Mutating a minibinder against the DnaA C-terminal domain

The target is a bacterial protein containing the C-terminal domain of the chromosomal replication initiator DnaA.

Target sequence: MQAAGYDIDKVVEKVAAVLNIKPSEVWAPGKQRRRVQARSLLCYWAARELEISMAELSRKLKISPSAVTLSVWRGEKIALDDGHKLI

Starting binder: SELSEEEQAEIADRYADRILRLYAEEGGNPKKLEDIIFEEHDEFEDEHGSVGEVFIKALKKVLKKIGGKTKALKKLIKMLEKNFKKVEEEEKKQ

A model of the two together, with the target as the first chain:
Amino acid sequence: MQAAGYDIDKVVEKVAAVLNIKPSEVWAPGKQRRRVQARSLLCYWAARELEISMAELSRKLKISPSAVTLSVWRGEKIALDDGHKLI
Amino acid sequence: SELSEEEQAEIADRYADRILRLYAEEGGNPKKLEDIIFEEHDEFEDEHGSVGEVFIKALKKVLKKIGGKTKALKKLIKMLEKNFKKVEEEEKKQ
Repeated sequence: MQAAGYDIDKVVEKVAAVLNIKPSEVWAPGKQRRRVQARSLLCYWAARELEISMAELSRKLKISPSAVTLSVWRGEKIALDDGHKLI
Repeated sequence: SELSEEEQAEIADRYADRILRLYAEEGGNPKKLEDIIFEEHDEFEDEHGSVGEVFIKALKKVLKKIGGKTKALKKLIKMLEKNFKKVEEEEKKQ
């Protein structure tokens, strides 16, 4: 179940649906609020559910491993807050 | 890397001091600390490229000064240390 690539596309679709944005915007760079939220949720769920490494996410997103780590850290908070609303 | 240990310490001190000043200006609000850390990380990468151990040292200095009110910061530091060790292990295997 931890096969990379194919499973991450499902996470991208989940992030896009949660934030009501296009899947392509989940991958988009930039500091716009929606993009930051999308990237953070992607990193968090990919790391938690797929156990994808920070290094692999770094390569896919073309950001540093530490930027991925910060994104996972922020994404956890976003997911917990939004998760209460989605239940 | 290209930075001496002395240069690394000076950079870590500068970033720690700046984070602490911004945190104090925001009234010690933990939510604002997270935003400050993100912005300072971006500035660190713009200026120095790799975050590595230097930014981790800066965050440890911040944690030492503000204490145990910041479970989120302790977690971030642990996550960054773990990730840094994994990156080093991958580089040694290649």

Every structure and binding outcome here is a computer prediction, with nothing measured.

What happens when the binder changes from E to Q at position 34? Predicted binding holds steady. In the binder's second helix, E34 rests against the target's W73 and forms a salt bridge with its K77. Glutamine gives up the charge but touches both, suggesting that the bridge is dispensable. Only gains are carried forward, so the starting design stays.

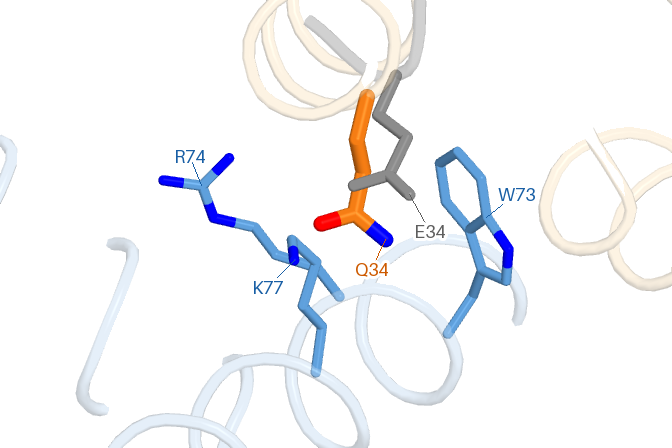
E to Q at binder position 34 near the target's W73, R74 and K77, with the old side chain gray, the new one orange and target residues blue. Only one of the repeated predictions is pictured each time, with dashes for its possible hydrogen bonds; only those that persist from model to model count as bonds in the text.

How about K to V at position 75, in the fourth helix? Again the prediction is essentially unchanged. Valine loses the lysine's salt bridge to the target's E76 and only grazes its W73, so this charge pair also seems to contribute little.

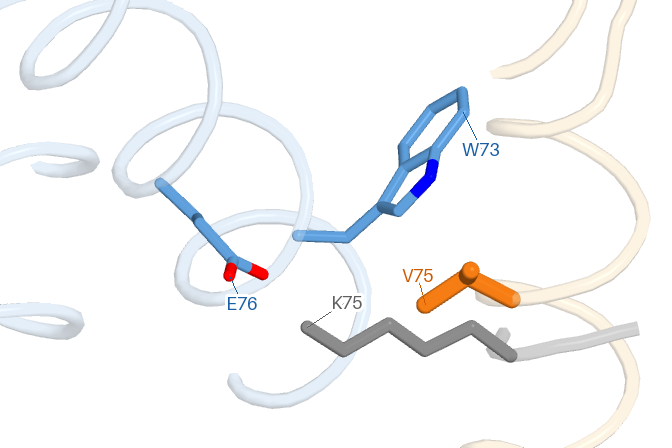
K to V at binder position 75, with the target's W73 and E76.

What does A to M at position 72 do? It brings a predicted gain and becomes the best design so far. Alanine, in the fourth helix, touches the target's W73 and makes a backbone hydrogen bond to it. Methionine drops that bond, but its longer, flexible side chain probably covers the aromatic ring better. The binder's E34 also gains a hydrogen bond to W73, and its K75 leaves the target's E76 for the same ring.

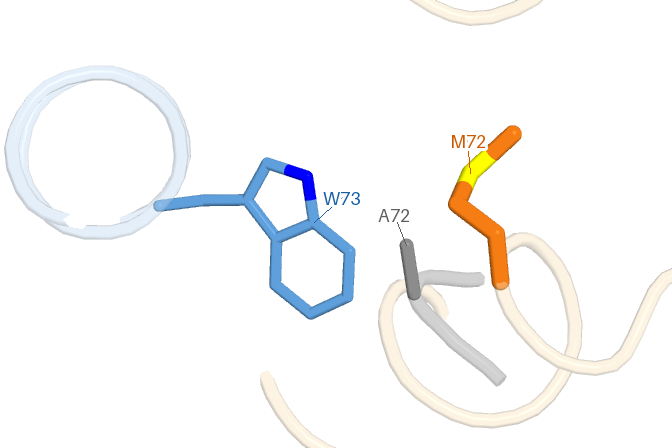
A to M at binder position 72, beside the target's W73.

Where does L to F at position 76, with N to D at position 83, lead? To a large predicted loss, with no reliable bound structure. The binder's L76 had nestled against the target's L70 and W73, while its N83 touched the target's M54 and hydrogen bonded to T69. A bulkier ring or a new charge could disrupt this face, and the round cannot separate them.

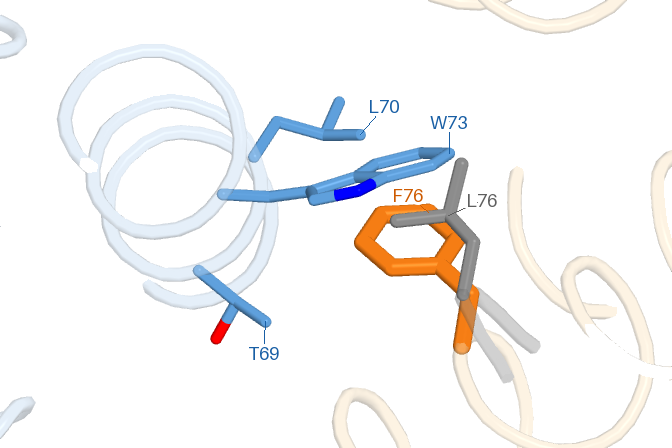
L to F at binder position 76, with the target's T69, L70 and W73.

What comes of combining S to K at position 50, M to L at position 72 and L to W at position 76? The predicted loss is large, and the binder cannot be placed with confidence. Its loop residue S50 only brushed the target's S64, whereas its M72 and L76 both met the target's W73. Crowding at 76 would fit this round and the previous one, though neither isolates it.

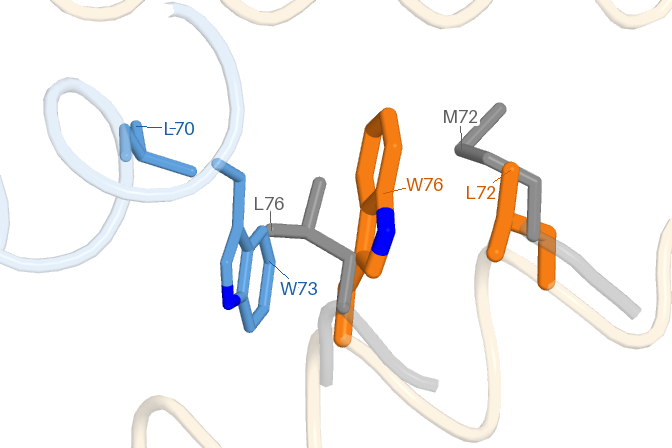
L to W at binder position 76 and M to L at 72, with the target's L70 and W73.

How does V to A at position 87 fare? It gives a predicted loss. Valine, far along the fourth helix, reaches the target's M54, A55 and P65. Alanine keeps only P65, apparently too small to cover this nonpolar patch.

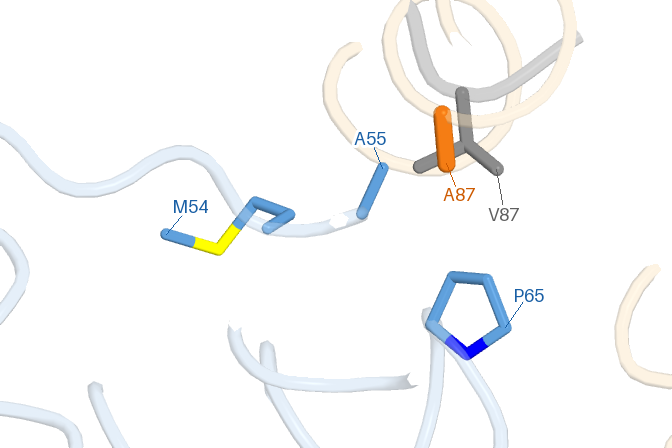
V to A at binder position 87, with the target's M54, A55 and P65.

What about E to M at position 45 alongside E to L at position 90? The result is a large predicted loss, leaving no trustworthy complex. The binder's E45 had hydrogen bonded to the target's S64 and S66, and its E90 lay against the target's A55. Methionine is a poor partner for serine hydroxyls, a plausible cause, although the leucine may contribute.

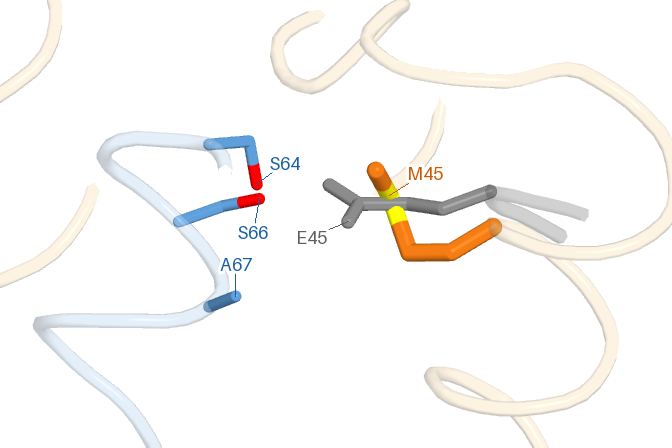
E to M at binder position 45, with the target's S64, S66 and A67.

What follows from E to D at position 34, D to E at position 42 and L to Q at position 76? Predicted binding falls sharply. The shorter D34 keeps its salt bridge to the target's K77 but loses W73, and E42 hardly reaches the target's K31. Polar Q76 still meets W73 but leaves the target's L70. Thinner cover over these hydrophobic residues may explain the loss, without singling out a mutation.

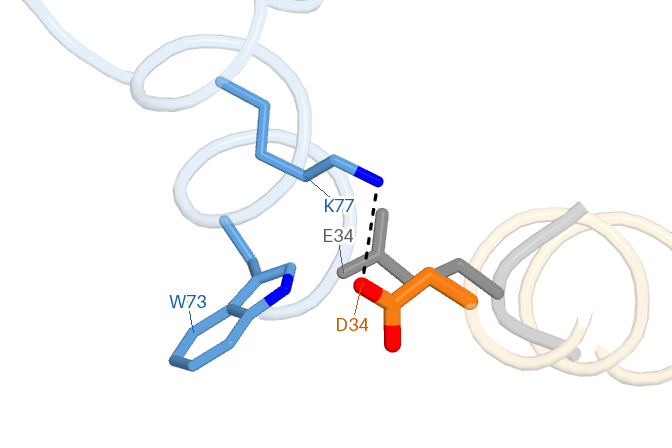
E to D at binder position 34, with the target's W73 and K77.

How does the binder respond to L to T at position 80? With a large predicted loss. Leucine, in the fourth helix, spans the target's S66, T69 and L70. Threonine is shorter and more polar and no longer reaches L70, which likely leaves a gap in the interface.

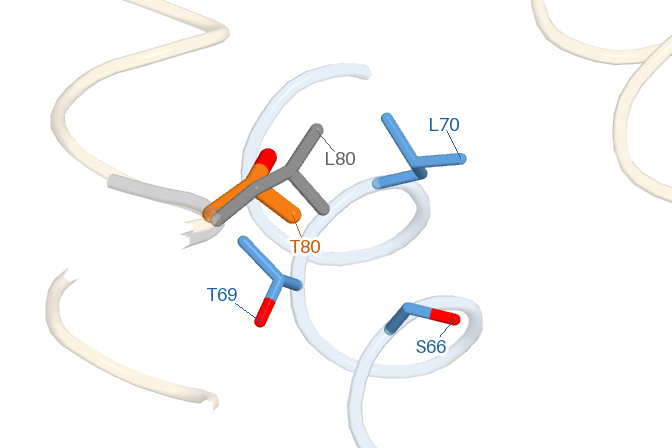
L to T at binder position 80, with the target's S66, T69 and L70.

What is the effect of F to M at position 38? The prediction stays about level. Methionine takes over the phenylalanine's contacts from the second helix to the target's L70, W73 and R74. A sizeable hydrophobic group seems sufficient here, aromatic or otherwise.

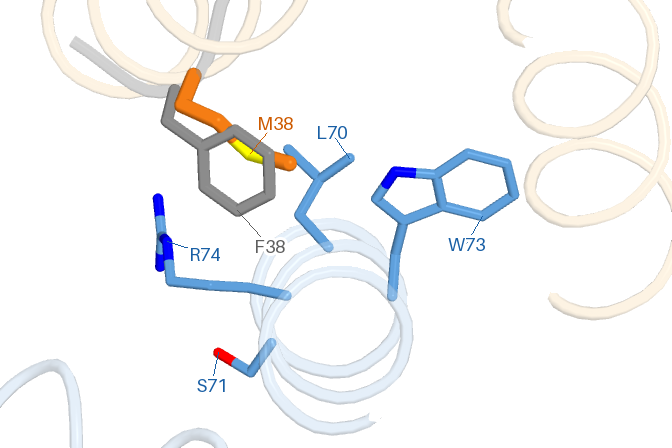
F to M at binder position 38, with the target's L70, S71, W73 and R74.

And H to Q at position 41? A large predicted loss follows. Histidine hydrogen bonds to the target's S66 and lies against S66, A67 and L70. Glutamine keeps A67 and L70 but loses S66, and the binder's E45 loses its own bond to that serine. The ring may hold a geometry that a flexible amide cannot reproduce.

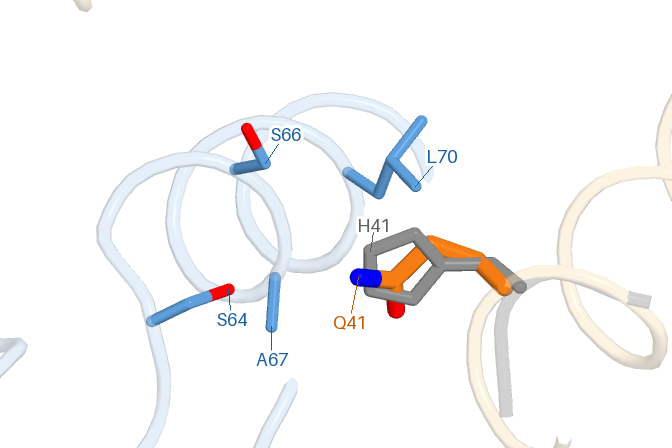
H to Q at binder position 41, with the target's S64, S66, A67 and L70.

What does D to E at position 46 change? Predicted binding is much the same. Either acid forms a salt bridge with the target's K31, a loop lysine that is probably mobile enough to accommodate both lengths.

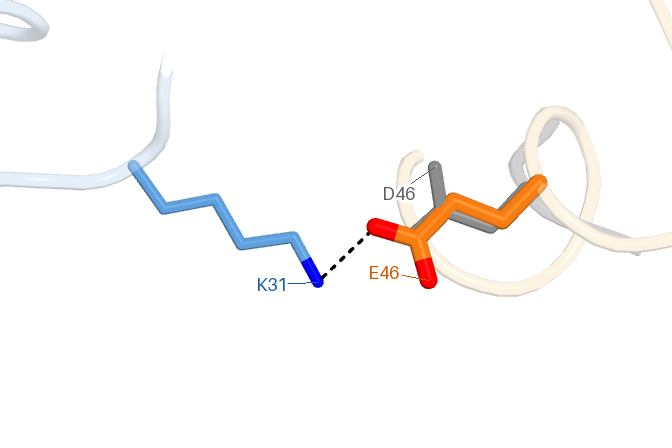
D to E at binder position 46, beside the target's K31.

How do D to A at position 35 and E to K at position 45 play out? They produce a large predicted loss, with no dependable binding arrangement. The binder's D35 has no stable target contact in the best design so far, so suspicion falls on position 45. Lysine cannot accept the hydrogen bonds that glutamate took from the target's S64 and S66, although this mutation is not tested alone.

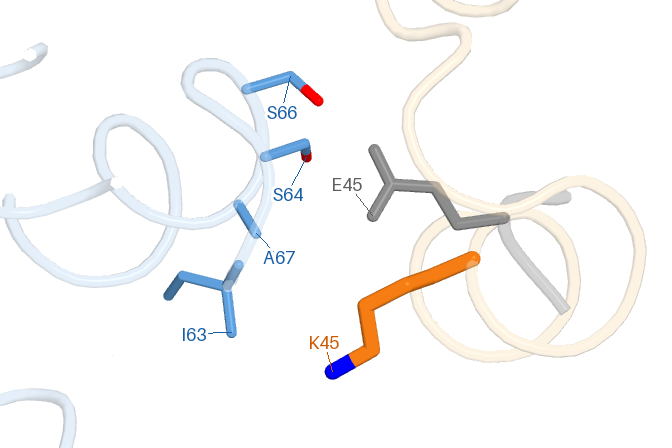
E to K at binder position 45, with the target's I63, S64, S66 and A67.

Where does F to K at position 38 leave the design? With a predicted loss. Lysine keeps the target's L70 but loses W73 and R74, and the binder's E34 loses its bonds to the target's W73 and K77. Since methionine was tolerated, the likely trouble is positive charge on a hydrophobic patch beside an arginine.

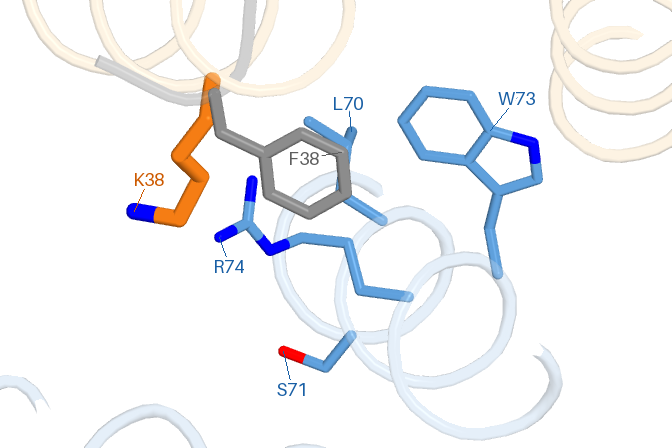
F to K at binder position 38, with the target's L70, S71, W73 and R74.

What happens with L to I at position 80? The predicted loss is large. Isoleucine retains the target's T69 and L70 but misses S66. Like threonine, it branches right beside the backbone, suggesting that leucine's shape matters beyond being hydrophobic.

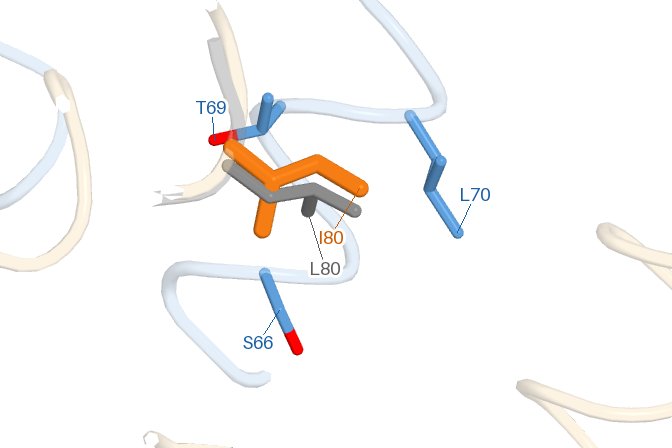
L to I at binder position 80, with the target's S66, T69 and L70.

What about D to L at position 42 together with M to D at position 79? The pair yields a predicted gain and is carried forward. Position 42 moves from the target's K31 to its V36, a natural partner for leucine. At 79, aspartate gives up methionine's contacts with the target's T69 and V72 but hydrogen bonds to W73 while staying against it. The binder's D35 and E43 also gain salt bridges to the target's K77 and K31, respectively. Either mutation could be responsible.

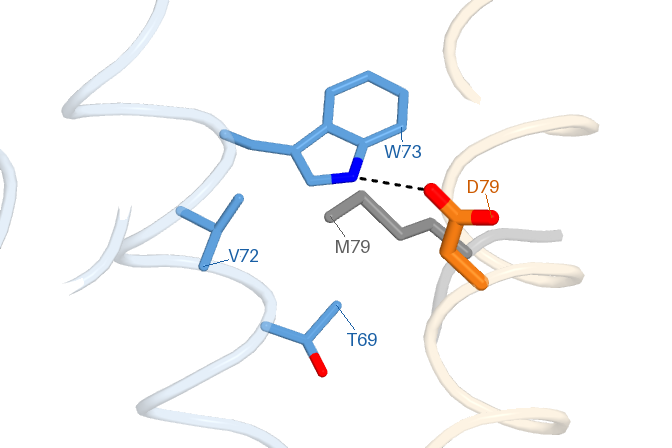
M to D at binder position 79, with the target's T69, V72 and W73.

How do D to E at position 35 and F to Y at position 38 turn out? They add up to a large predicted loss. The binder's D35 now bridges to the target's R74 and K77, whereas glutamate only skims R74. Tyrosine keeps the phenylalanine's contacts with the target's V36, L70 and R74. The lost salt bridges are the visible difference, but burying a hydroxyl could also be costly.

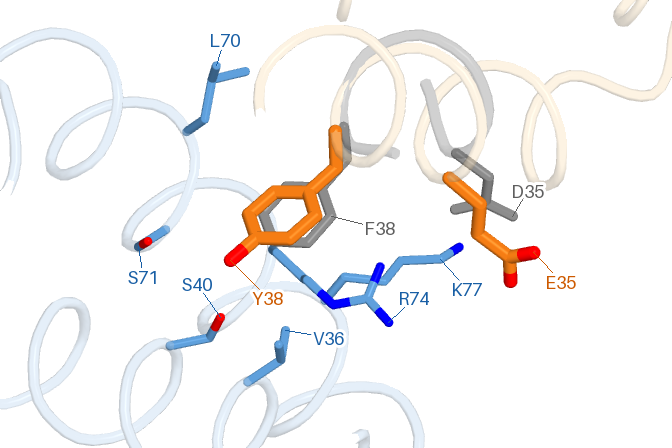
F to Y at binder position 38 and D to E at 35, with the target's V36, L70, R74 and K77.

What results from E to A at position 10, G to N at position 28 and E to L at position 34? This is a predicted gain, and all three are kept. Positions 10 and 28, in the first helix and a loop, make no lasting target contact before or after. Leucine trades the salt bridge with the target's K77 for nonpolar contact with that residue and still meets W73. The binder's K31 also gains a backbone hydrogen bond to K77. Leucine is the likeliest contributor, though the other mutations could act through the fold.

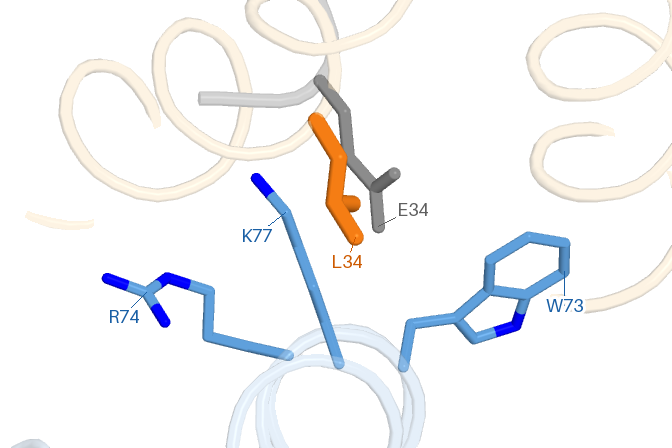
E to L at binder position 34, with the target's W73, R74 and K77.

The best design overall carries A10, N28, L34, L42, M72 and D79, a large predicted gain over the start with a confidently modelled interface.

Final binder: SELSEEEQAAIADRYADRILRLYAEEGNNPKKLLDIIFEEHLEFEDEHGSVGEVFIKALKKVLKKIGGKTKMLKKLIKDLEKNFKKVEEEEKKQ

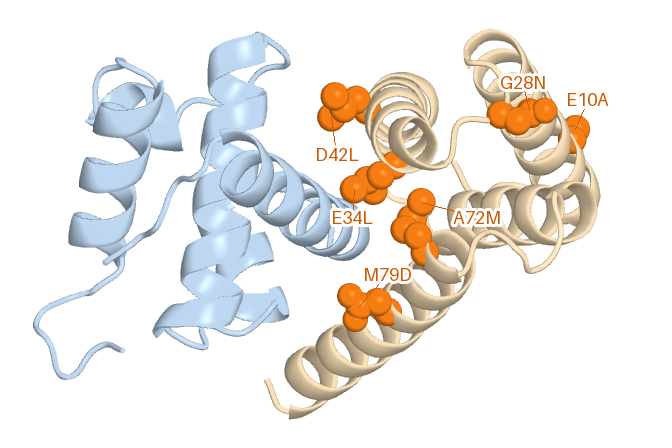
The final complex, with the target pale blue, the binder pale orange and side chains that differ from the start as orange spheres.

The predictions favor a binder whose second and fourth helices put hydrophobic side chains around the target's L70 and W73: methionine at 72, leucine at 76, and phenylalanine or methionine at 38. They also favor leucine at 80 against the target's S66 and T69, and valine at 87 over its M54, A55 and P65. Leucines at 34 and 42 and aspartate at 79 look useful, though each arrived with other mutations.

The favored polar residues are the binder's H41 facing the target's S66 and, less certainly, its E45 at the target's S64 and S66, its N83 at the target's T69, and its D35 at the target's R74 and K77. The original salt bridges from binder positions 34 and 75 appear expendable. The predictions argue against threonine or isoleucine at 80, glutamine at 41, lysine at 38 and alanine at 87 and, from combined mutations only, against replacing E45 or putting aromatic or polar residues at 76.